# Designing a minibinder against a SnoaL-like domain-containing protein

The target is a SnoaL-like domain-containing protein from Venturiales.

Target sequence: MAASRYASEYPANLPFEERYRKFIEEFYQVSDTPSAHDQYVARFAPNARLVMASKVAVGAEEILALRRALWEKVNTRSHRPLKVFPFGANSDEVMIYGTVEYGFKDGRNGGLEWAAKGKLGVDETGKVVWRDYQVYMDTAAQNK

Starting minibinder sequence: SSDASEFNFAQILEMSDEEARERLRELGLSDEQIEEALESLRDLRANEGAPDYPRRARRLGYRIAKQIFVNFFDRFFRRLAGDDEEAAQQ

Predicted structure:
């Protein structure tokens, strides 16, 4: 059975909601889709906090601005969310380890390892959302 | 949140020009972008009673936020792509 390129490894014998697993997988697929700005923003709660390295975006308007700015210099982004670490059984809090490759508009390529922490929630319509999502990147490890 | 890296348009809108200039510089805007933002802030304030003021305020806030993130990611991606010497001169 072929696994999605966005499928992650999880700890054995640790219960974690299937809807959360699917949400995380779909989040990185949406993240890597250049045209999916509204879909990307919709993955966050209305008052969610998104932190990308040192820059903080709070709420839909700032998250949209960060999302659009991210794509100003890149043509392609290819995340691999390699491992997901829920903080206990049926947790709504996770750490994620992965890699990302960028294809830049000027023809160059680059990639890095990243880690993230995320706080999941379910909104009033039953939809899974990020309530808090923070990415930690090691720019010193980037390859030239 | 209230950390120094966070953009808060409502706070900036209430600042003096000198205070706003310093905050926008801390957030990574160029001198040219800062002066354009200050001109736009003065124009917005002069029209506070207008019916479309909330929409105009929202649009200006979005534009400044985008400038902040574009400048940040421009520097970040230049370093990631190996343009260290150019990035070091900024």
């Amino acid at each position: 059975m072929a696994a999605s390129r966005y499928a992650s490894e999880y700890p054995a014998n640790l219960p974690f909601e299937e809807r959360y697993r699917k949400f995380i997988e779909e989040f990185y697929q949406v993240s890597d889709t250049p045209s999916a700005h509204d879909q990307y923003v919709a993955r966050f709660a209305p008052n969610a906090r998104l932190v990308m390295a040192s820059k903080v975006a709070v709420g839909a308007e700032e998250i949209l601005a960060l999302r659009r700015a991210l794509w100003e210099k890149v043509n392609t982004r290819s995340h691999r969310p390699l491992k997901v670490f829920p903080f206990g059984a049926n947790s709504d809090e996770v750490m994620i380890y992965g890699t990302v490759e960028y294809g830049f508009k000027d023809g160059r390529n680059g990639g890095l390892e990243w880690a993230a922490k995320g706080k999941l929630g379910v909104d009033e319509t039953g939809k899974v959302v990020w309530r808090d999502y923070q990415v930690y990147m090691d720019t010193a490890a980037q390859n030239k | 949140s209230s950390d120094a890296s966070e953009f808060n348009f409502a706070q900036i809108l209430e600042m003096s020009d000198e205070e706003a200039r310093e905050r926008l510089r801390e957030l990574g805007l160029s001198d040219e972008q800062i002066e354009e933002a200050l001109e736009s802030l003065r124009d917005l304030r002069a029209n506070e009673g207008a019916p479309d003021y909330p929409r105009r305020a929202r649009r200006l806030g979005y534009r400044i936020a985008k400038q902040i993130f574009v400048n940040f990611f421009d520097r970040f991606f230049r370093r990631l792509a190996g343009d260290d010497e150019e990035a070091a001169q900024q």

Every structure and every binding effect below is a computed estimate, not a measurement, and only experiments could confirm it.

## 1. Phe77Val and Asp83Tyr

Problem: Can helix 4 of the binder take a smaller side chain at position 77 while the acid at position 83, in helix 5, becomes aromatic?

Solution: The mutant scores far below the starting design, which stays the best design so far. Phe77 had packed on target Leu70, Val74, Tyr102 and Phe104, and Asp83 had formed a salt bridge with target Arg108. The model finds no dependable binding mode for the mutant. Valine offers less surface and tyrosine carries no negative charge, so both losses may contribute.

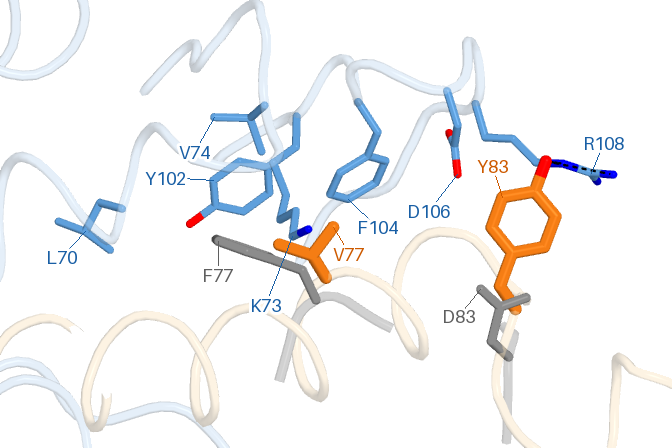
Phe77Val and Asp83Tyr near target Leu70, Tyr102, Phe104 and Arg108, with old side chains in gray, new ones in orange and target residues in blue. In every panel, a dashed line is a polar contact in that particular model; the discussion ignores those that don't recur across predictions.

## 2. Phe73Leu and Phe76Tyr

Problem: What happens when two helix 4 phenylalanines change, Phe73 to leucine and Phe76 to tyrosine?

Solution: Binding is predicted to weaken greatly, and the starting design is kept. Phe73 had packed on target Met52, Leu66, Ala69 and Leu70, while Phe76 had covered Leu112, Met137 and Thr139. The mutant has no reliable modelled pose. Leucine lacks the aromatic ring and tyrosine brings a polar hydroxyl to a mostly greasy patch, though the pair can't be separated.

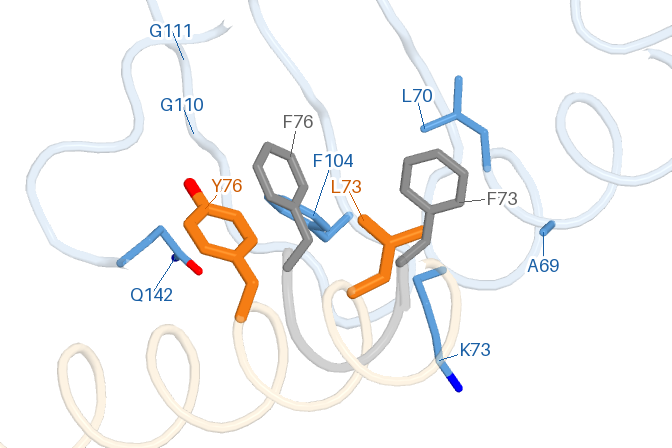
Phe73Leu and Phe76Tyr, with target Ala69, Leu70, Phe104 and Gln142 among the residues drawn.

## 3. Arg79Leu and Leu80Ser

Problem: Near the end of helix 4, can Arg79 become leucine while its neighbor Leu80 becomes serine?

Solution: The mutant ranks far worse, so the starting design remains the best design so far. Arg79 had made only slight contact with target Gln142, but Leu80 had packed on Tyr102, Phe104, Gly110 and Leu112. No trustworthy pose emerges for the mutant. Serine is small and polar, which probably suits this hydrophobic contact poorly.

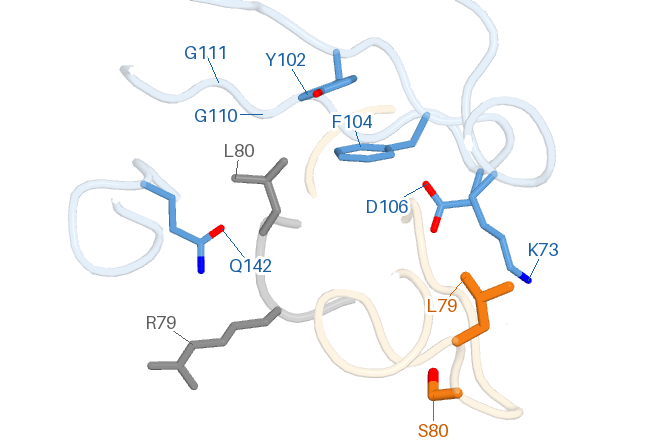
Arg79Leu and Leu80Ser, laid onto the earlier design's pose, near target Tyr102, Phe104 and Gln142.

## 4. Ser5Asn and Ala81Arg

Problem: Does the interface respond to asparagine at position 5, in the first loop, together with arginine at position 81, at the end of helix 4?

Solution: This mutant is predicted to bind better and becomes the best design so far. Ser5 had hydrogen-bonded to the backbone of target Ser54, whereas Asn5 only grazes Ser54 and Val56. Ala81 had packed on target Phe104 and Arg108. Arg81 keeps both contacts and adds a salt bridge with Asp106, although it also sits near the like-charged Arg108. The new pairing of opposite charges is a plausible source of the gain, but the two mutations came together.

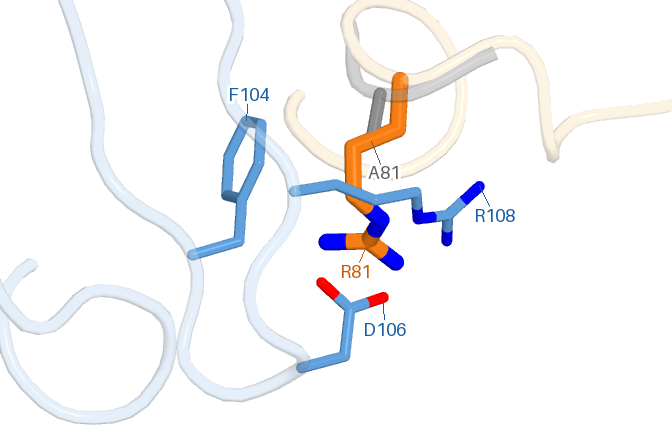
Ala81Arg near target Phe104, Asp106 and Arg108.

## 5. Arg58Gln and Leu80Ile

Problem: Can helix 4 accept a neutral glutamine at position 58 and a differently branched hydrophobic residue, isoleucine, at position 80?

Solution: The modelled interface deteriorates badly, and the mutant is set aside. Arg58 had packed on target Glu61 and formed a salt bridge with it; Leu80 had packed on Tyr102, Phe104, Gly110 and Leu112. Neither set of contacts can be read with confidence in the mutant. Glutamine can't supply the positive charge that faced Glu61, which may be part of the cost.

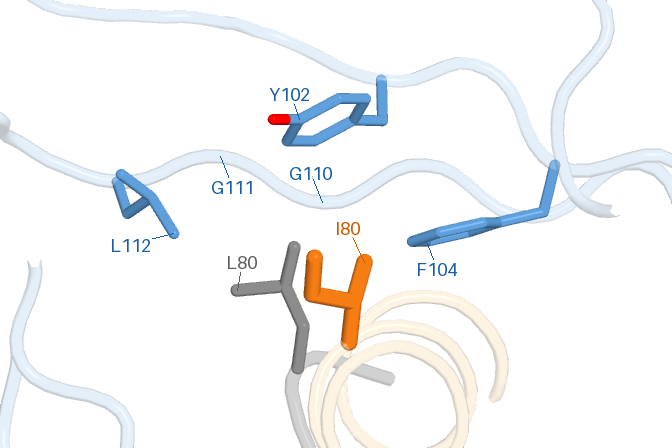
Leu80Ile, laid onto the earlier design's pose, near target Tyr102, Phe104 and Leu112.

## 6. Asp74Pro and Asp83Glu

Problem: What if Asp74, within helix 4, becomes proline while Asp83, in helix 5, becomes the slightly longer acid glutamate?

Solution: The mutant falls far below the best design so far, which is unchanged. Asp74 had packed on and paired its charge with target Lys73, and Asp83 had formed a salt bridge with Arg108 despite lying near the acidic Asp106. The model no longer places the binder reliably. Proline disfavors helices and removes the charge facing Lys73, so it is a likely contributor.

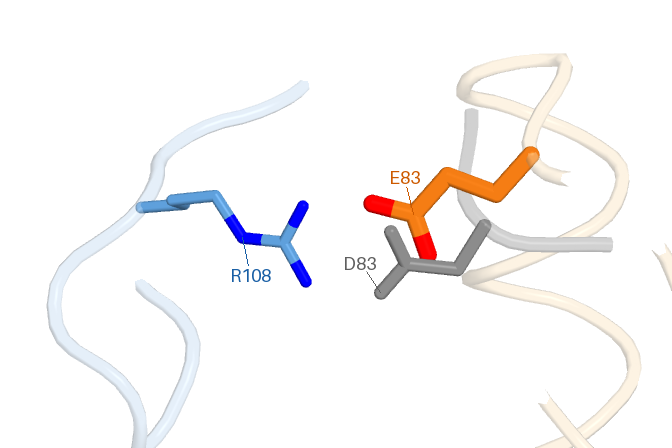
Asp83Glu, laid onto the earlier design's pose, near target Arg108.

## 7. Glu6Tyr and Phe77Val

Problem: Could a larger aromatic residue at loop position 6 accompany valine at position 77 in helix 4?

Solution: Binding is again predicted to weaken by a large margin, and the mutant isn't carried forward. Glu6 had packed on target Val56; Tyr6 reaches Val56, Val58 and Glu62. Phe77, however, had packed on Leu70, Lys73, Val74, Tyr102 and Phe104, and Val77 keeps only Phe104. The smaller side chain probably leaves much of that pocket uncovered, and the extra contacts of Tyr6 don't make up for it.

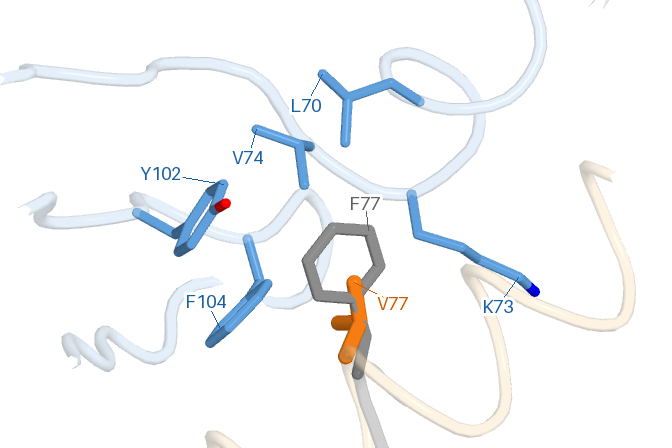
Phe77Val near target Leu70, Val74, Tyr102 and Phe104.

## 8. Tyr62Trp and Arg81Met

Problem: Can helix 4 carry a bulkier ring at position 62 and an uncharged methionine at position 81?

Solution: The mutant ranks much worse, leaving the best design so far in place. Tyr62 had packed on target Leu64 and Ala65. Arg81 had packed on Phe104 and Arg108 and paired with Asp106. No convincing pose is predicted for the mutant. Methionine can't form the salt bridge with Asp106, and tryptophan may be too large for its site, but the trial doesn't separate these effects.

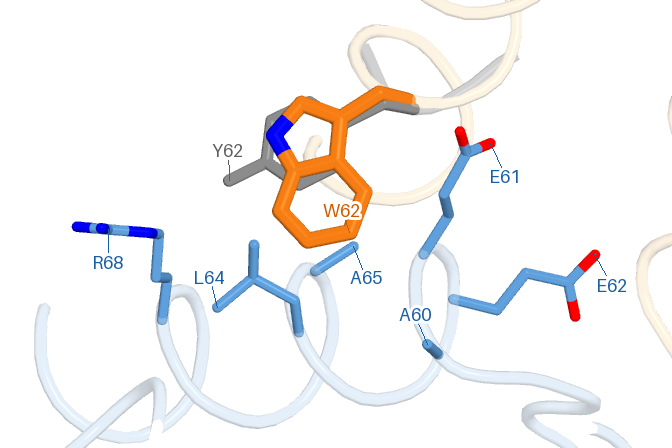
Tyr62Trp, laid onto the earlier design's pose, near target Leu64, Ala65 and Arg68.

## 9. Arg79Tyr and Ala88Glu

Problem: What does tyrosine do at position 79, late in helix 4, when Ala88 in helix 5 also becomes glutamate?

Solution: This mutant scores above its predecessor and becomes the best design so far. Arg79 had only skimmed target Thr139 and Ala140, while Tyr79 packs on Ala141. Position 88 has no lasting target contact before or after. Binder Lys66 also gains packing on Arg68 and Ala69, yet Arg81 loses its salt bridge with Asp106. The aromatic contact may help, but the contacts don't fully explain the gain.

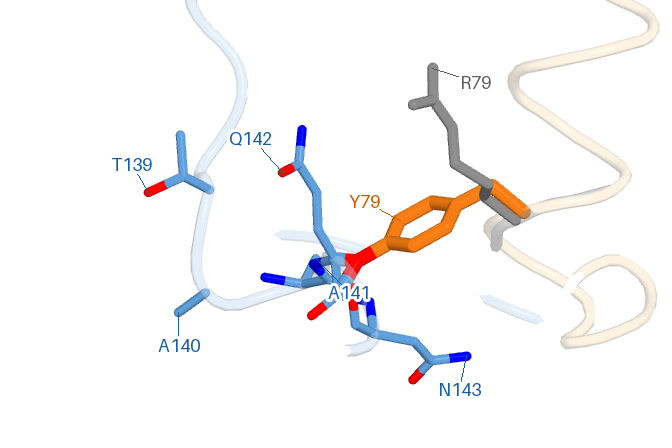
Arg79Tyr near target Thr139, Ala140, Ala141 and Gln142.

## 10. Leu27Lys and Leu80Phe

Problem: Is there room for a charged lysine at position 27, in helix 2, and a large phenylalanine at position 80, in helix 4?

Solution: The mutant ranks worse, though not as drastically as many others, and is dropped. Leu27 had made a hydrogen bond through its backbone to target Lys55; Lys27 only brushes that residue. Phe80 keeps Tyr102, Phe104 and Leu112 and adds Gly110, Gly111, Gln142 and a backbone hydrogen bond to Arg108. More contacts don't bring a better prediction here. Placing lysine beside the like-charged Lys55 may be one reason.

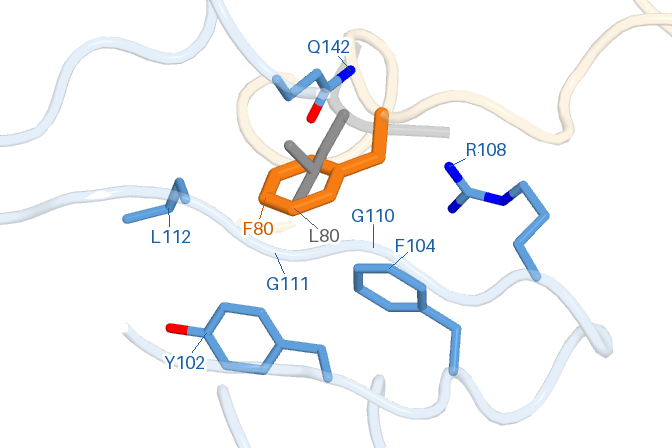
Leu80Phe near target Tyr102, Phe104, Arg108 and Leu112.

## 11. Glu6Met, Asp74Leu, Phe76Tyr and Asp83Glu

Problem: How does the design respond when Glu6 becomes methionine, Asp74 leucine, Phe76 tyrosine and Asp83 glutamate, spanning the first loop and helices 4 and 5?

Solution: The prediction collapses to far below the best design so far, which stands. Glu6 had paired with target Arg49 and packed on Val56 and Val58; Asp74 had paired with Lys73; Phe76 had packed on Leu112 and Met137; Asp83 had paired with Arg108. The mutant gives no dependable pose. Methionine and leucine remove two negative charges that faced basic residues, a likely part of the loss among four mutations.

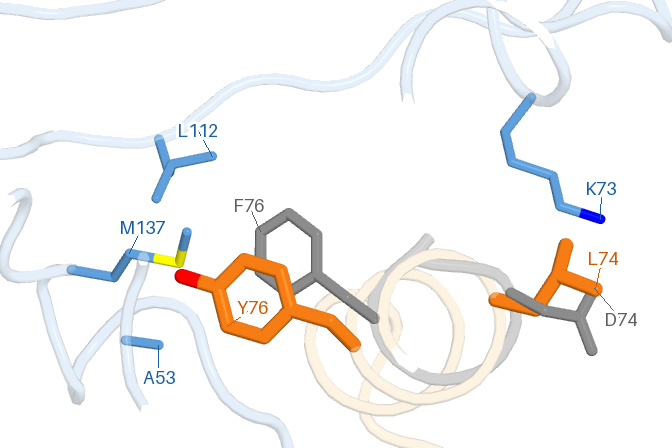
Asp74Leu and Phe76Tyr, laid onto the earlier design's pose, near target Lys73, Leu112 and Met137.

## 12. Leu44Ala and Ala50Ser

Problem: Do residues away from the target matter, such as Leu44 in helix 3 changed to alanine and Ala50 in a loop changed to serine?

Solution: The mutant is predicted to bind far worse, so it is rejected. Neither position has a steady target contact before or after. Elsewhere, Glu6 loses its packing on Val56, Leu27 its backbone hydrogen bond to Lys55, and Lys66 its packing on Ala69, while Arg81 regains its salt bridge with Asp106. Trimming Leu44 may weaken the binder's own packing, but the contacts can't prove it.

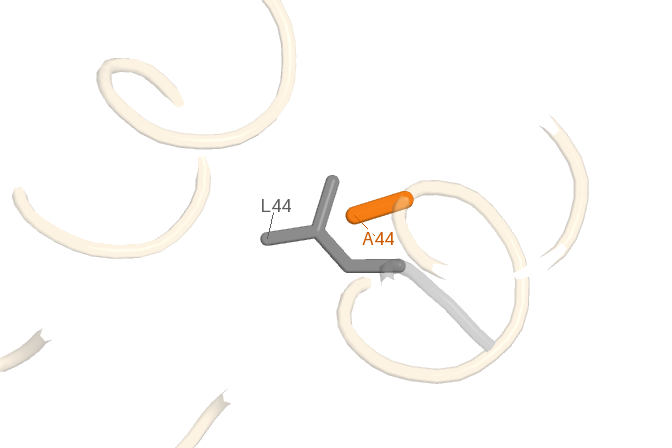
Leu44Ala, with no target residue close enough to be drawn.

## 13. Leu27Gln, Phe72Trp, Tyr79Trp and Gly82Tyr

Problem: Can the binder take glutamine at position 27 in helix 2, tryptophans at 72 and 79 in helix 4, and tyrosine at 82 in the following loop?

Solution: The modelled interface is much poorer overall, and the best design so far is retained. Gln27 still hydrogen-bonds to target Lys55. Trp72 keeps Phe72's packing on Ala53 and Lys55, adding Met52 and a hydrogen bond to Ser54. Trp79 moves from Ala141 to Gln142, and Tyr82, replacing a glycine with no steady contact, lightly meets Arg108 and Lys144. Arg81 gains Asp106, but Asp83 loses its salt bridge with Arg108. That lost charge pair may matter; the rest of the contacts don't account for so large a drop.

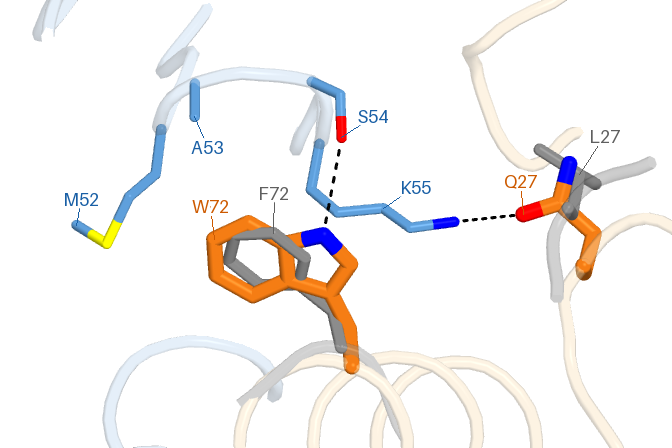
Leu27Gln and Phe72Trp near target Met52, Ala53, Ser54 and Lys55.

## 14. Ala65Lys and Phe72Tyr

Problem: What follows when helix 4 receives a long, charged lysine at position 65 and a hydroxyl-bearing tyrosine at position 72?

Solution: The mutant scores far lower and isn't kept. Ala65 had barely met target Ala65, whereas Lys65 pairs with Glu62 and hydrogen-bonds to the backbone of Val56. Tyr72 retains Phe72's packing on Lys55 but loses Ala53. Contacts made by Glu6, Leu27 and Tyr62 to Val58, Lys55 and Leu64 also disappear. The new lysine contacts evidently don't compensate in the model, perhaps because its bulk disturbs neighbors.

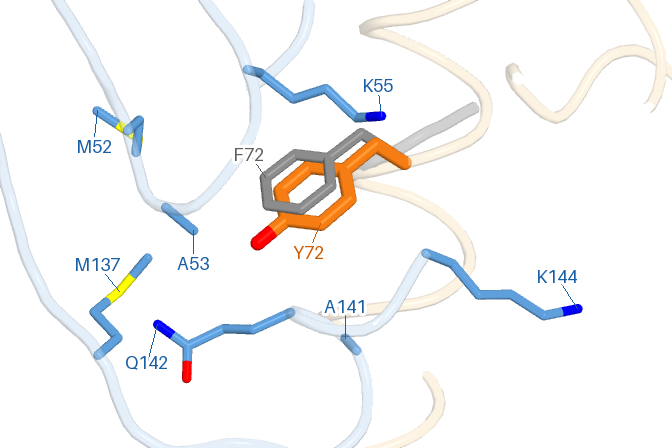
Phe72Tyr near target Met52, Ala53, Lys55 and Met137.

## 15. Asn5Lys and Arg75Phe

Problem: Does it help to place lysine at loop position 5 while helix 4 exchanges Arg75 for phenylalanine?

Solution: The mutant scores about level with the best design so far, which is therefore kept. Asn5 had lightly touched target Ser54 and Val56; Lys5 touches Ser54, Asn143 and Lys144 just as lightly. Arg75 had sat near the like-charged Lys55, while Phe75 packs on Lys144. Arg81 regains Asp106, but Tyr79 loses Ala141. These gains and losses may roughly cancel.

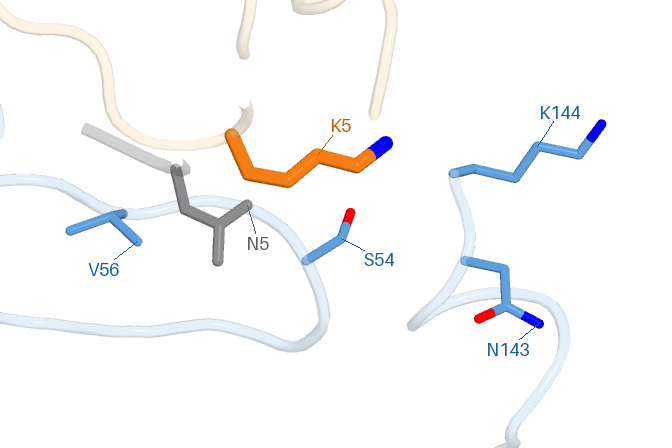
Asn5Lys near target Ser54, Val56, Asn143 and Lys144.

## 16. Arg55Glu, Val70Gly, Arg75Tyr and Gln89Glu

Problem: How does the interface fare with glutamate at position 55, glycine at 70 and tyrosine at 75, all in helix 4, plus glutamate at 89 in helix 5?

Solution: The mutant ranks better and becomes the best design so far. Positions 55 and 89 lack steady target contacts before and after. Val70 had packed on target Ala69, while Gly70 barely meets Ala69 and Lys73. Tyr75 no longer places a positive charge near Lys55, but makes no steady contact itself. Tyr79 also loses Ala141. The contacts don't explain the improvement, and no single mutation can claim it.

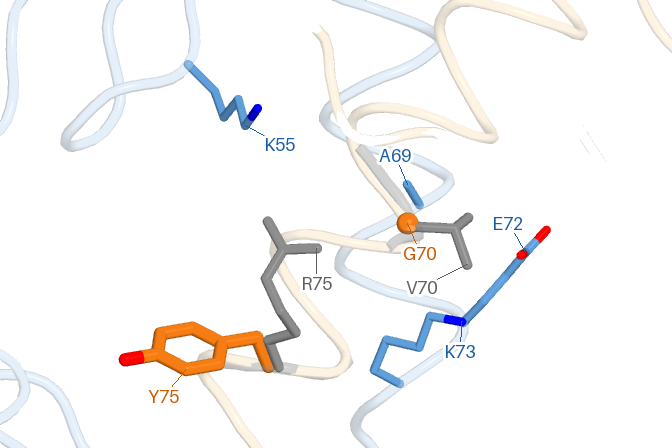
Val70Gly and Arg75Tyr near target Lys55, Ala69, Glu72 and Lys73.

## The overall best design

The last mutant is the overall best, predicted to bind far better than the starting design, with a confident modelled interface.

Final minibinder sequence: SSDANEFNFAQILEMSDEEARERLRELGLSDEQIEEALESLRDLRANEGAPDYPERARRLGYRIAKQIFGNFFDYFFRYLRGDDEEAEEQ

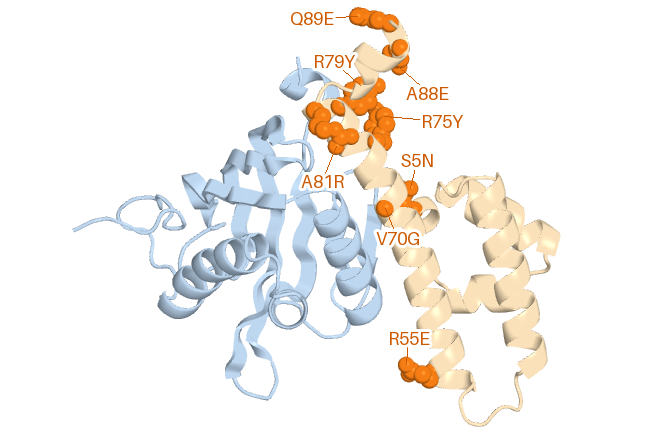
The whole final complex, with the target in pale blue, the binder in pale orange and the side chains that differ from the start as orange spheres.

## What this target wants from a binder

The predictions favor a helix 4 with a broad hydrophobic face. Phe73, Phe76 and Phe77 cover greasy target surface, and every mutant that changes them ranks far worse, always alongside other mutations. Leu80 is best left as leucine: serine, isoleucine and phenylalanine all accompany losses. Phe72 also looks preferable to tryptophan or tyrosine. Phe69 packs on several target residues but was never varied, so its importance is only inferred.

Around that face, the predictions favor acids at positions 74 and 83, opposite target Lys73 and Arg108. At 83, even glutamate appears only in losing mutants, though never alone. Arg58 suits target Glu61, and Arg81 is worth keeping near Asp106, even though that salt bridge comes and goes.

Tyrosine at 79 is favored over the arginine, leucine or tryptophan tried there, with its partners' effects unresolved. Positions 70 and 75 seem more tolerant. The predictions advise against trimming Leu44, putting proline at 74, or judging a mutant by its number of contacts alone.